# Swapping side chains on a minibinder against a Halomonadaceae phosphatase domain

The starting design is a 64-residue minibinder whose two helices lie across a loop-rich surface of the target, a tyrosine-specific protein phosphatase domain-containing protein from Halomonadaceae. Nobody has measured binding here: all structures and outcomes are computed predictions.

Target sequence: MITSIEYTSRRDIERRPANADTVVLSIRGIDERSPRLAKGWTDVLSIQFDDVVPGEGFGCEEPMTLEDARTISGWIRQWASDRRQVKLVIHCNAGVSRSAAVALWAGASLNRPAQGVEGDGRDANPHVRSLLDRTAA

Starting design: SLEEYELRLRRMQRYMDDLLDEVEAYAREGGQEEKYNEFLEKYLFAKEKYDELYQEYQEAKRRQ

Backbone model:
Amino acid sequence: MITSIEYTSRRDIERRPANADTVVLSIRGIDERSPRLAKGWTDVLSIQFDDVVPGEGFGCEEPMTLEDARTISGWIRQWASDRRQVKLVIHCNAGVSRSAAVALWAGASLNRPAQGVEGDGRDANPHVRSLLDRTAA
Amino acid sequence: SLEEYELRLRRMQRYMDDLLDEVEAYAREGGQEEKYNEFLEKYLFAKEKYDELYQEYQEAKRRQ
Repeated sequence: MITSIEYTSRRDIERRPANADTVVLSIRGIDERSPRLAKGWTDVLSIQFDDVVPGEGFGCEEPMTLEDARTISGWIRQWASDRRQVKLVIHCNAGVSRSAAVALWAGASLNRPAQGVEGDGRDANPHVRSLLDRTAA
Repeated sequence: SLEEYELRLRRMQRYMDDLLDEVEAYAREGGQEEKYNEFLEKYLFAKEKYDELYQEYQEAKRRQ
């Protein structure tokens, strides 16, 4: 069961000590190096896609795919149905676009507020949100 | 709309900031000149496109 939903930046999550009651979704761009996460989080899902909406970028970016969306939504639903109580923390680099879109989708799906450390969700990536909405079952 | 321009410009700015973070990281490490140049070239291309969109945005703003 997911008891809280938070989205934040890479810098913020790298500074945190790990928490055994918390699962982390770690989002980074295709060419970004892995973040330095503390050891001891209950689970970490790492996934790579760029912060872009198809047709709006520079041509070299790789947007989220439907497969990425299925992986994320499947992992979140698995923890939501688990009898263990966990906090969900989602990060990307800036903590305002990719992670916000996932957190807002999870909040809507689980009927829980999503809380942003770096922003209020106004900059959430609409392509990310749209793909996650398509994974509703 | 002006809001759509503003959201696009913010995403493009964040992407450029991410590229600069990689450029700075490779500069600090040294030894990977091809990666450094690759990210720098991506940044410079992205900045050119950002400036073009910014000018479109300013023209649209003036007409409203």

Helix 1 makes mostly charged contacts. Its R10, R11 and R14 pair with target D123, E56 and D51, while its D18 and E22 pair with target R98 and R33. Helix 2 reaches target D31 and joins helix 1 around target F58, an aromatic loop residue. Each candidate is built on the best design so far, which I call the working design.

## 1. D18N and K42Y

With D18N in helix 1 and K42Y in helix 2, the candidate ranks worse than the start. Binder D18 had a salt bridge to target R98, and binder K42 had one to target D31. Losing those charges is a plausible cause, but the new complex is too uncertain to read contacts from, and neither swap can be singled out.

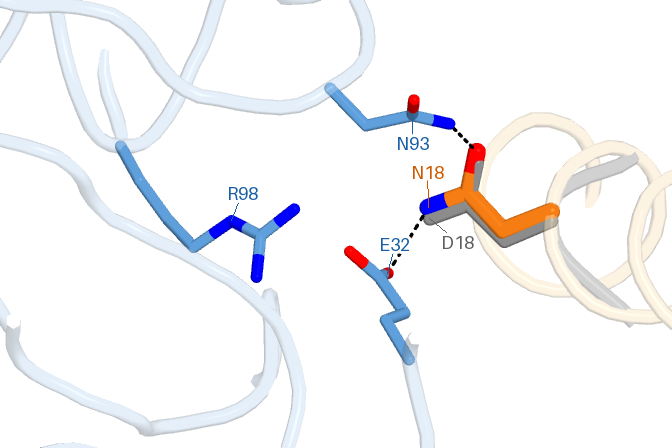
D18N with target E32, N93 and R98; close-ups show the old side chain in gray, the new one in orange and target residues in blue. In every panel, a dashed line is a polar contact in that particular model; the text goes by what most predictions agree on, which may be fewer bonds.

## 2. D18E

D18E is predicted to improve binding and enters the working design. Glutamate keeps the salt bridge to target R98 and still touches target N93, though without the hydrogen bond. It lies near like charges on target E32 and now D50, so the contacts alone don't explain the gain. Perhaps the extra methylene lets the carboxylate meet the arginine more comfortably.

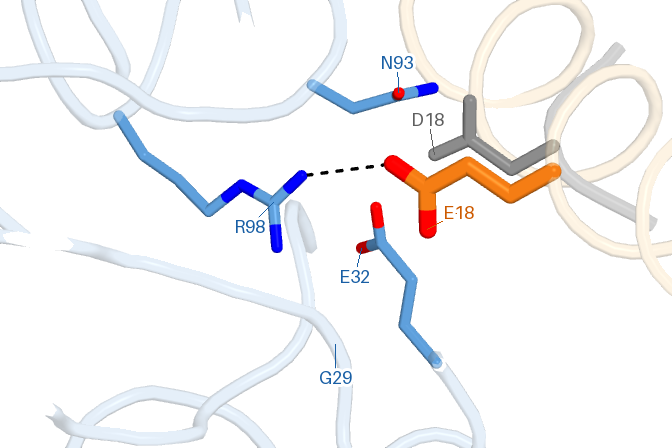
D18E among target G29, E32, N93 and R98.

## 3. R8V

The modelled interaction gets weaker with R8V in helix 1, so arginine stays. In the working design it makes a salt bridge with target E56 and a hydrogen bond to that residue's backbone. Valine still touches E56 but can supply neither polar interaction. A new contact between binder M12 and target G57 apparently doesn't compensate.

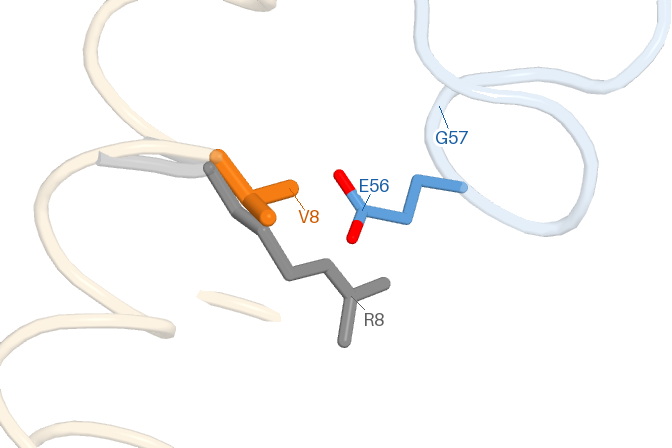
R8V beside target E56 and G57.

## 4. L53F

L53F, in helix 2, ranks far better and is carried forward. Neither side chain has a consistent target contact at this stage, so the effect looks indirect. Binder Y50, one helical turn away, now rests against target F58, and binder E38 no longer sits near the like charge of target D31, although binder R8 loses its backbone hydrogen bond. The larger ring may adjust how helix 2 settles.

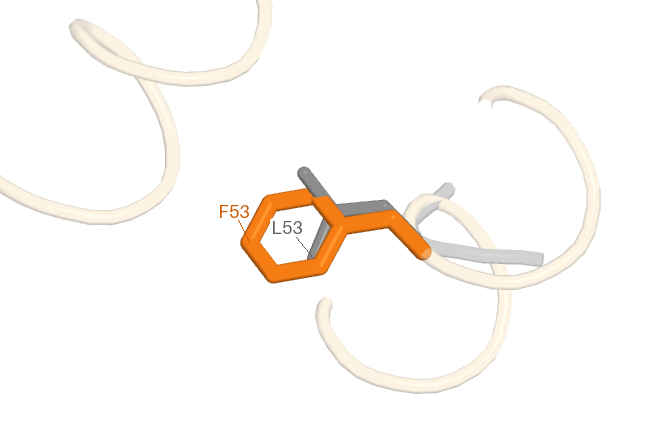
L53F, with no target residue near enough to draw.

## 5. E22Q and Y26D

Together, the helix 1 swaps E22Q and Y26D are predicted to impair binding, and both are dropped. The original residues engage target R33, the glutamate by charge and the tyrosine by packing. Binder Q22 instead touches target D31 and E32, while binder D26 finds no lasting partner. Releasing R33 probably matters, though the contact between binder Y50 and target F58 also disappears.

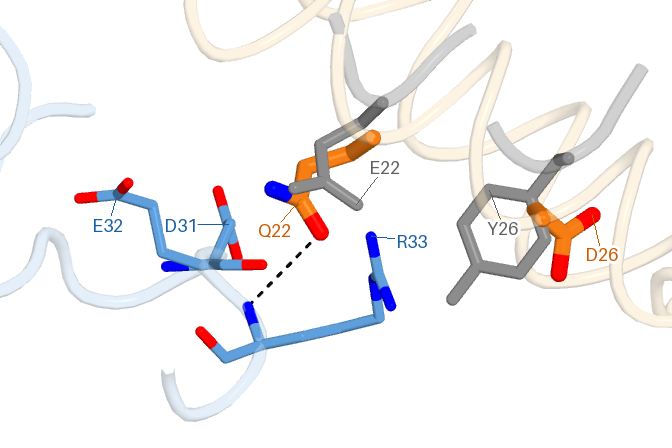
E22Q and Y26D with target D31, E32 and R33.

## 6. K49N

K49N in helix 2 is predicted to be tolerated, ranking about the same, and the working design keeps its lysine. Both side chains lie against target F58, which suggests that this contact needs no positive charge. Binder R8 regains its hydrogen bond to the target E56 backbone without any clear benefit.

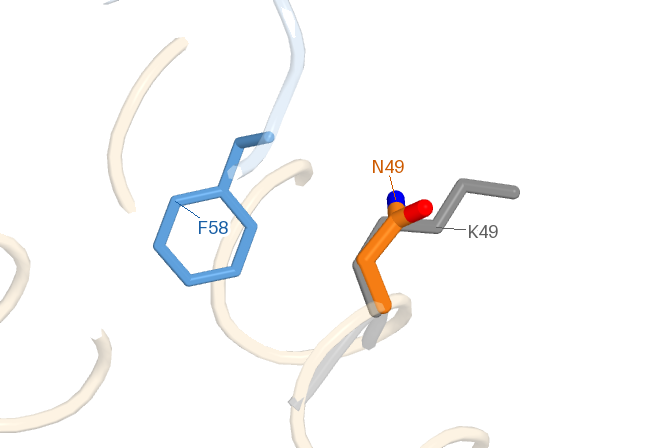
K49N next to target F58.

## 7. L7D and M12Y

The candidate carrying L7D and M12Y in helix 1 ranks far worse and is discarded. Binder L7 had touched target D123; aspartate loses that contact and could be repelled by it. Binder Y12 keeps methionine's contact with target F58 and adds a hydrogen bond to target E61, but binder Y15 and M16 both come away from F58. Charge mismatch, crowding or both could outweigh the new bond.

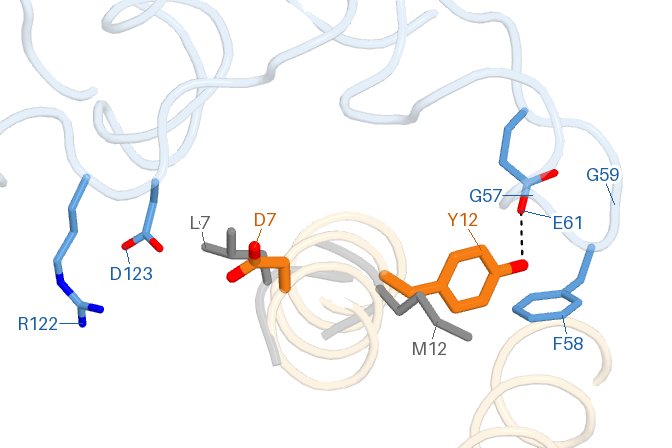
M12Y and L7D with target residues including F58, E61 and D123.

## 8. M12G and A25Y

Combining M12G and A25Y in helix 1 is predicted to be advantageous, and both join the working design. Binder Y25 lies against target R33, which alanine hardly reached; aromatic rings often suit arginine's flat, charged tip.

Glycine at binder position 12 gives up most of its contact with target F58. Binder Y15 and M16 leave that ring too, while binder R8 reaches it and Y15 hydrogen-bonds to the target C60 backbone. The gain could come from the tyrosine, this rearrangement or both.

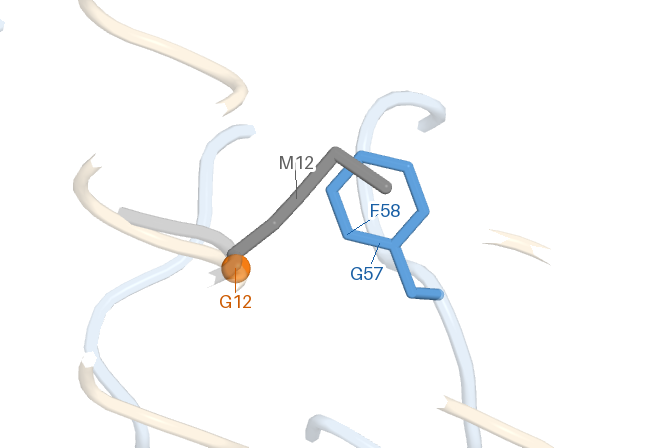
M12G beside target G57 and F58.

## 9. R14P

R14P is predicted to be severely damaging and is not kept. From the middle of helix 1, the arginine bridges to target D51 and D123 and leans on target V96. Proline maintains none of this. It also lacks the backbone NH that a helix needs for hydrogen bonding, so distortion may add to the cost.

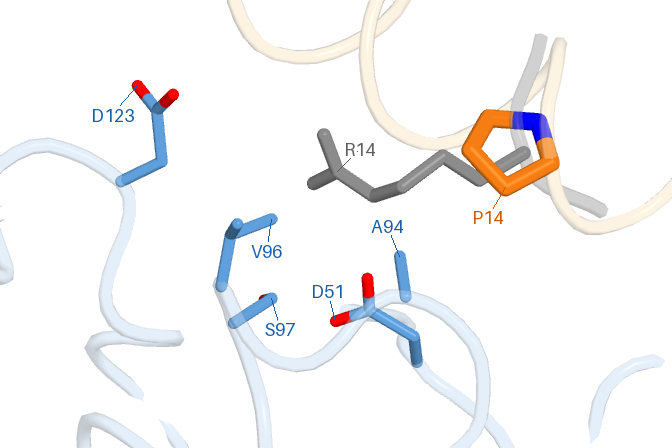
R14P with target D51, A94, V96, S97 and D123.

## 10. R8G

With R8G, the binder is predicted to bind more weakly, and arginine again stays. Glycine only grazes target E56 and F58, where arginine had contacted both and donated a hydrogen bond to the E56 backbone. As with valine, the side chain seems to lack the necessary reach and polarity. Glycine may also loosen the helix.

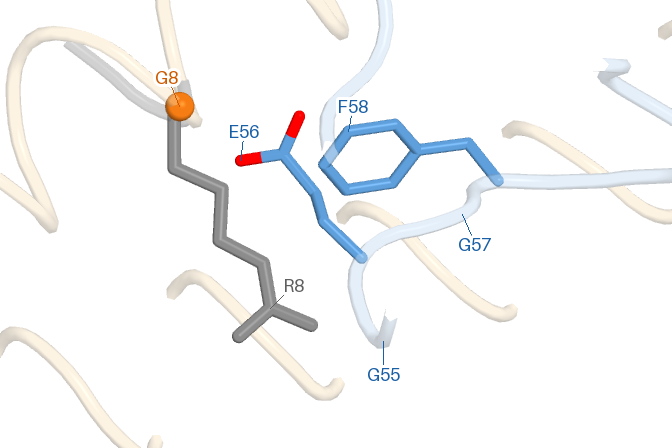
R8G along target G55, E56, G57 and F58.

## 11. E38K and K49N

The modelled interaction gets stronger with E38K and K49N in helix 2, making this the working design. At binder position 38, a like-charge approach to target D31 becomes a salt bridge. Binder N49 keeps lysine's contact with target F58 and adds a hydrogen bond to its backbone.

Since K49N alone made little difference, the charge reversal is the likelier contributor. However, that test used an earlier design, where asparagine lacked this hydrogen bond.

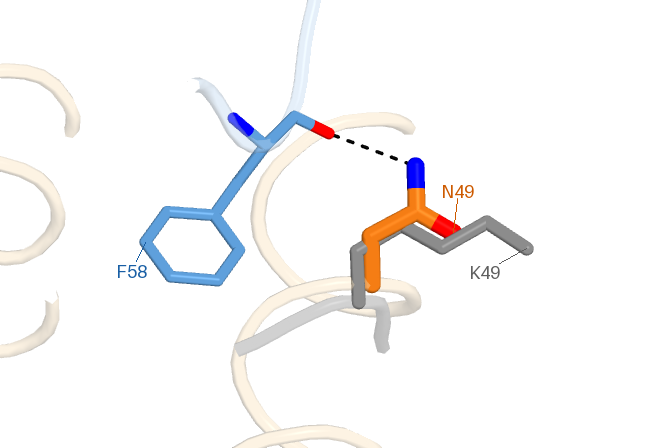
K49N alongside target F58.

## 12. F53L

The reversion F53L ranks worse, so phenylalanine remains. By now binder F53 touches target F58 directly. Leucine does too, but an aromatic partner may fit that ring better. The salt bridge from binder R14 to target D123 is also lost, again suggesting that this position influences how the whole binder sits.

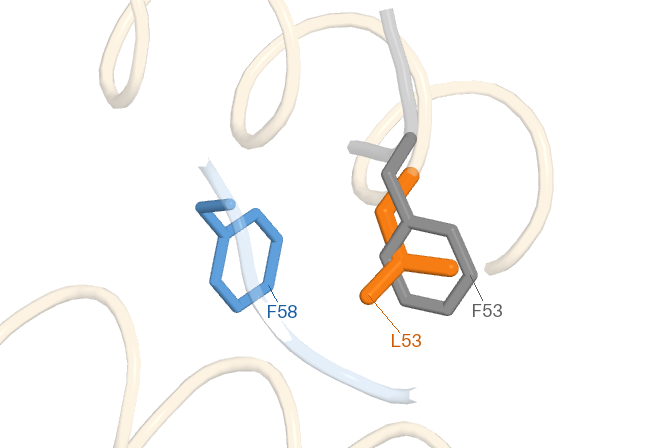
F53L near target F58.

## 13. R8Q and A46L

R8Q in helix 1, paired with A46L in helix 2, is predicted to impair binding greatly, and neither is kept. Glutamine preserves arginine's contacts with target E56 and F58, including the backbone hydrogen bond, and leucine touches F58 as alanine did. These contacts explain little.

Farther away, binder Y15, E22 and Y26 lose contacts with target D50, E32 and R33, respectively. Leucine's bulk might shift the binder, or the missing charge might matter beside an acidic loop.

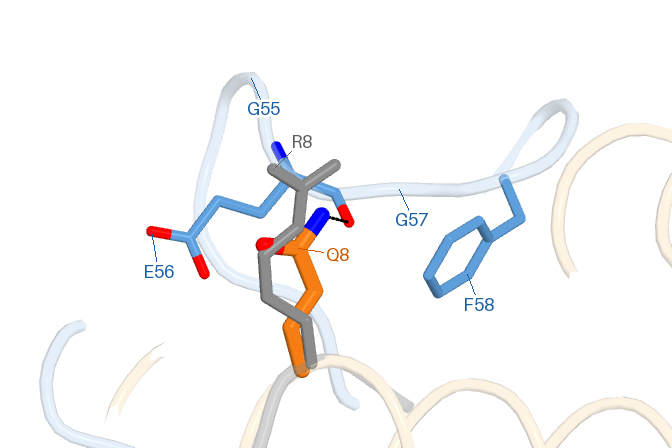
R8Q with target G55, E56, G57 and F58.

## 14. Y50Q

Y50Q in helix 2 makes the modelled interaction weaker and is set aside. Tyrosine sits against target F58, whereas glutamine scarcely reaches it. Binder F53 also loses contact with F58, and binder N49 loses its hydrogen bond there. The ring at position 50 appears to help hold this cluster together.

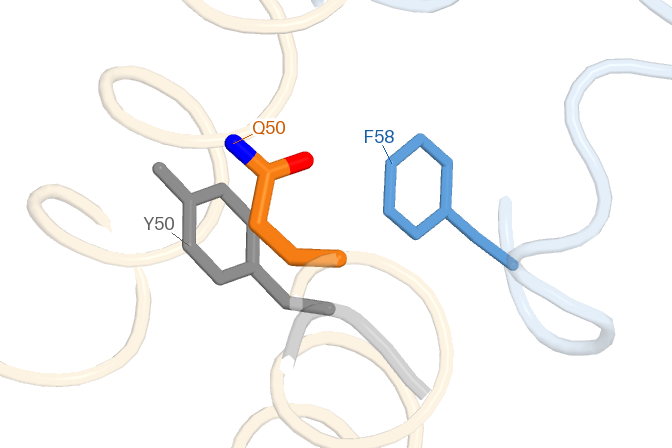
Y50Q beside target F58.

## 15. Y50F

Y50F leaves predicted binding essentially unchanged, and the working design retains tyrosine. Phenylalanine meets target F58 as tyrosine does, with no contacts changing elsewhere. Taken with Y50Q, this suggests that the ring matters and the hydroxyl is dispensable.

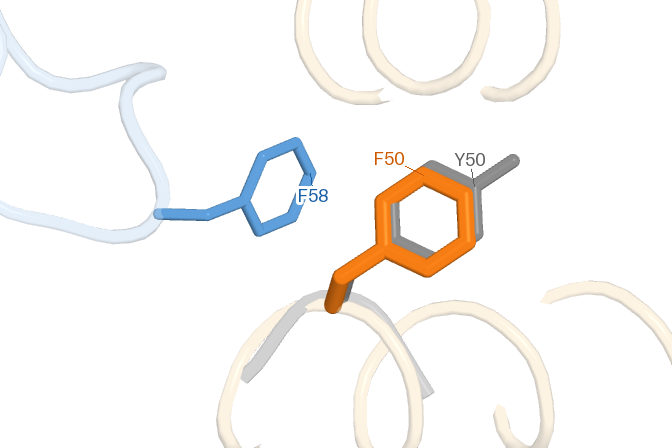
Y50F beside target F58.

## 16. E22A and F53W

With E22A in helix 1 and F53W in helix 2, the candidate is predicted to bind far more weakly and is dropped. Alanine gives up glutamate's salt bridge to target R33 and its contact with target E32, and binder Y26 leaves R33 as well. Tryptophan still touches target F58, but binder N49 loses its hydrogen bond to that backbone. The missing charge, an oversized ring or both could be responsible.

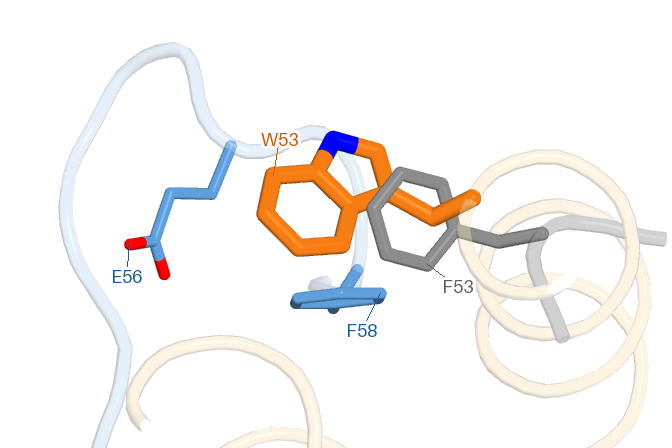
F53W with target E56 and F58.

## The final design and what this target wants

The best design overall is candidate 11, carrying M12G, D18E, A25Y, E38K, K49N and L53F. It ranks far better than the start, and its interface is predicted with confidence.

Final design: SLEEYELRLRRGQRYMDELLDEVEYYAREGGQEEKYNKFLEKYLFAKENYDEFYQEYQEAKRRQ

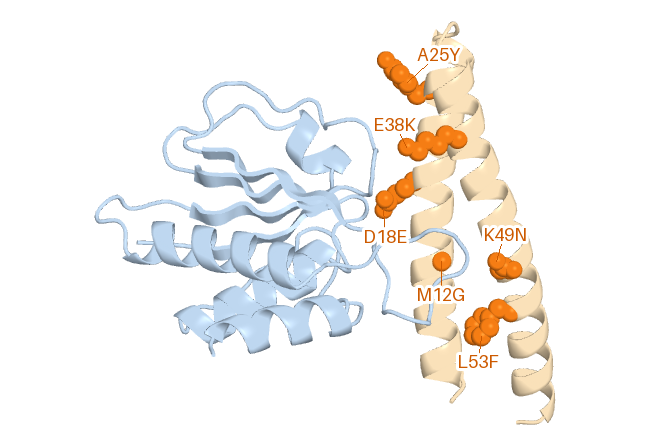
The final complex, with the target in pale blue, the binder in pale orange and side chains that differ from the start as orange spheres.

Along helix 1, the predictions favor long, charged side chains matched to the local surface. That means arginine at binder position 8 for target E56 and at 14 for target D51 and D123, with glutamate at 18 for target R98 and at 22 for target R33. Binder Y25 and Y26 also meet R33, and on helix 2, K38 complements target D31. The evidence for positions 22, 25, 26 and 38 comes only from paired swaps.

Around target F58, the predictions favor aromatic rings: tyrosine or phenylalanine at binder position 50, and phenylalanine at 53. Position 49 accepts lysine or asparagine. The best design has small residues at 12 and 46; enlarging either, or placing tryptophan at 53, fares poorly, though always alongside another swap.

The predictions argue against shortening binder R8, putting proline at 14, removing the rings at 50 and 53, or stripping away the partners of target R33 and R98.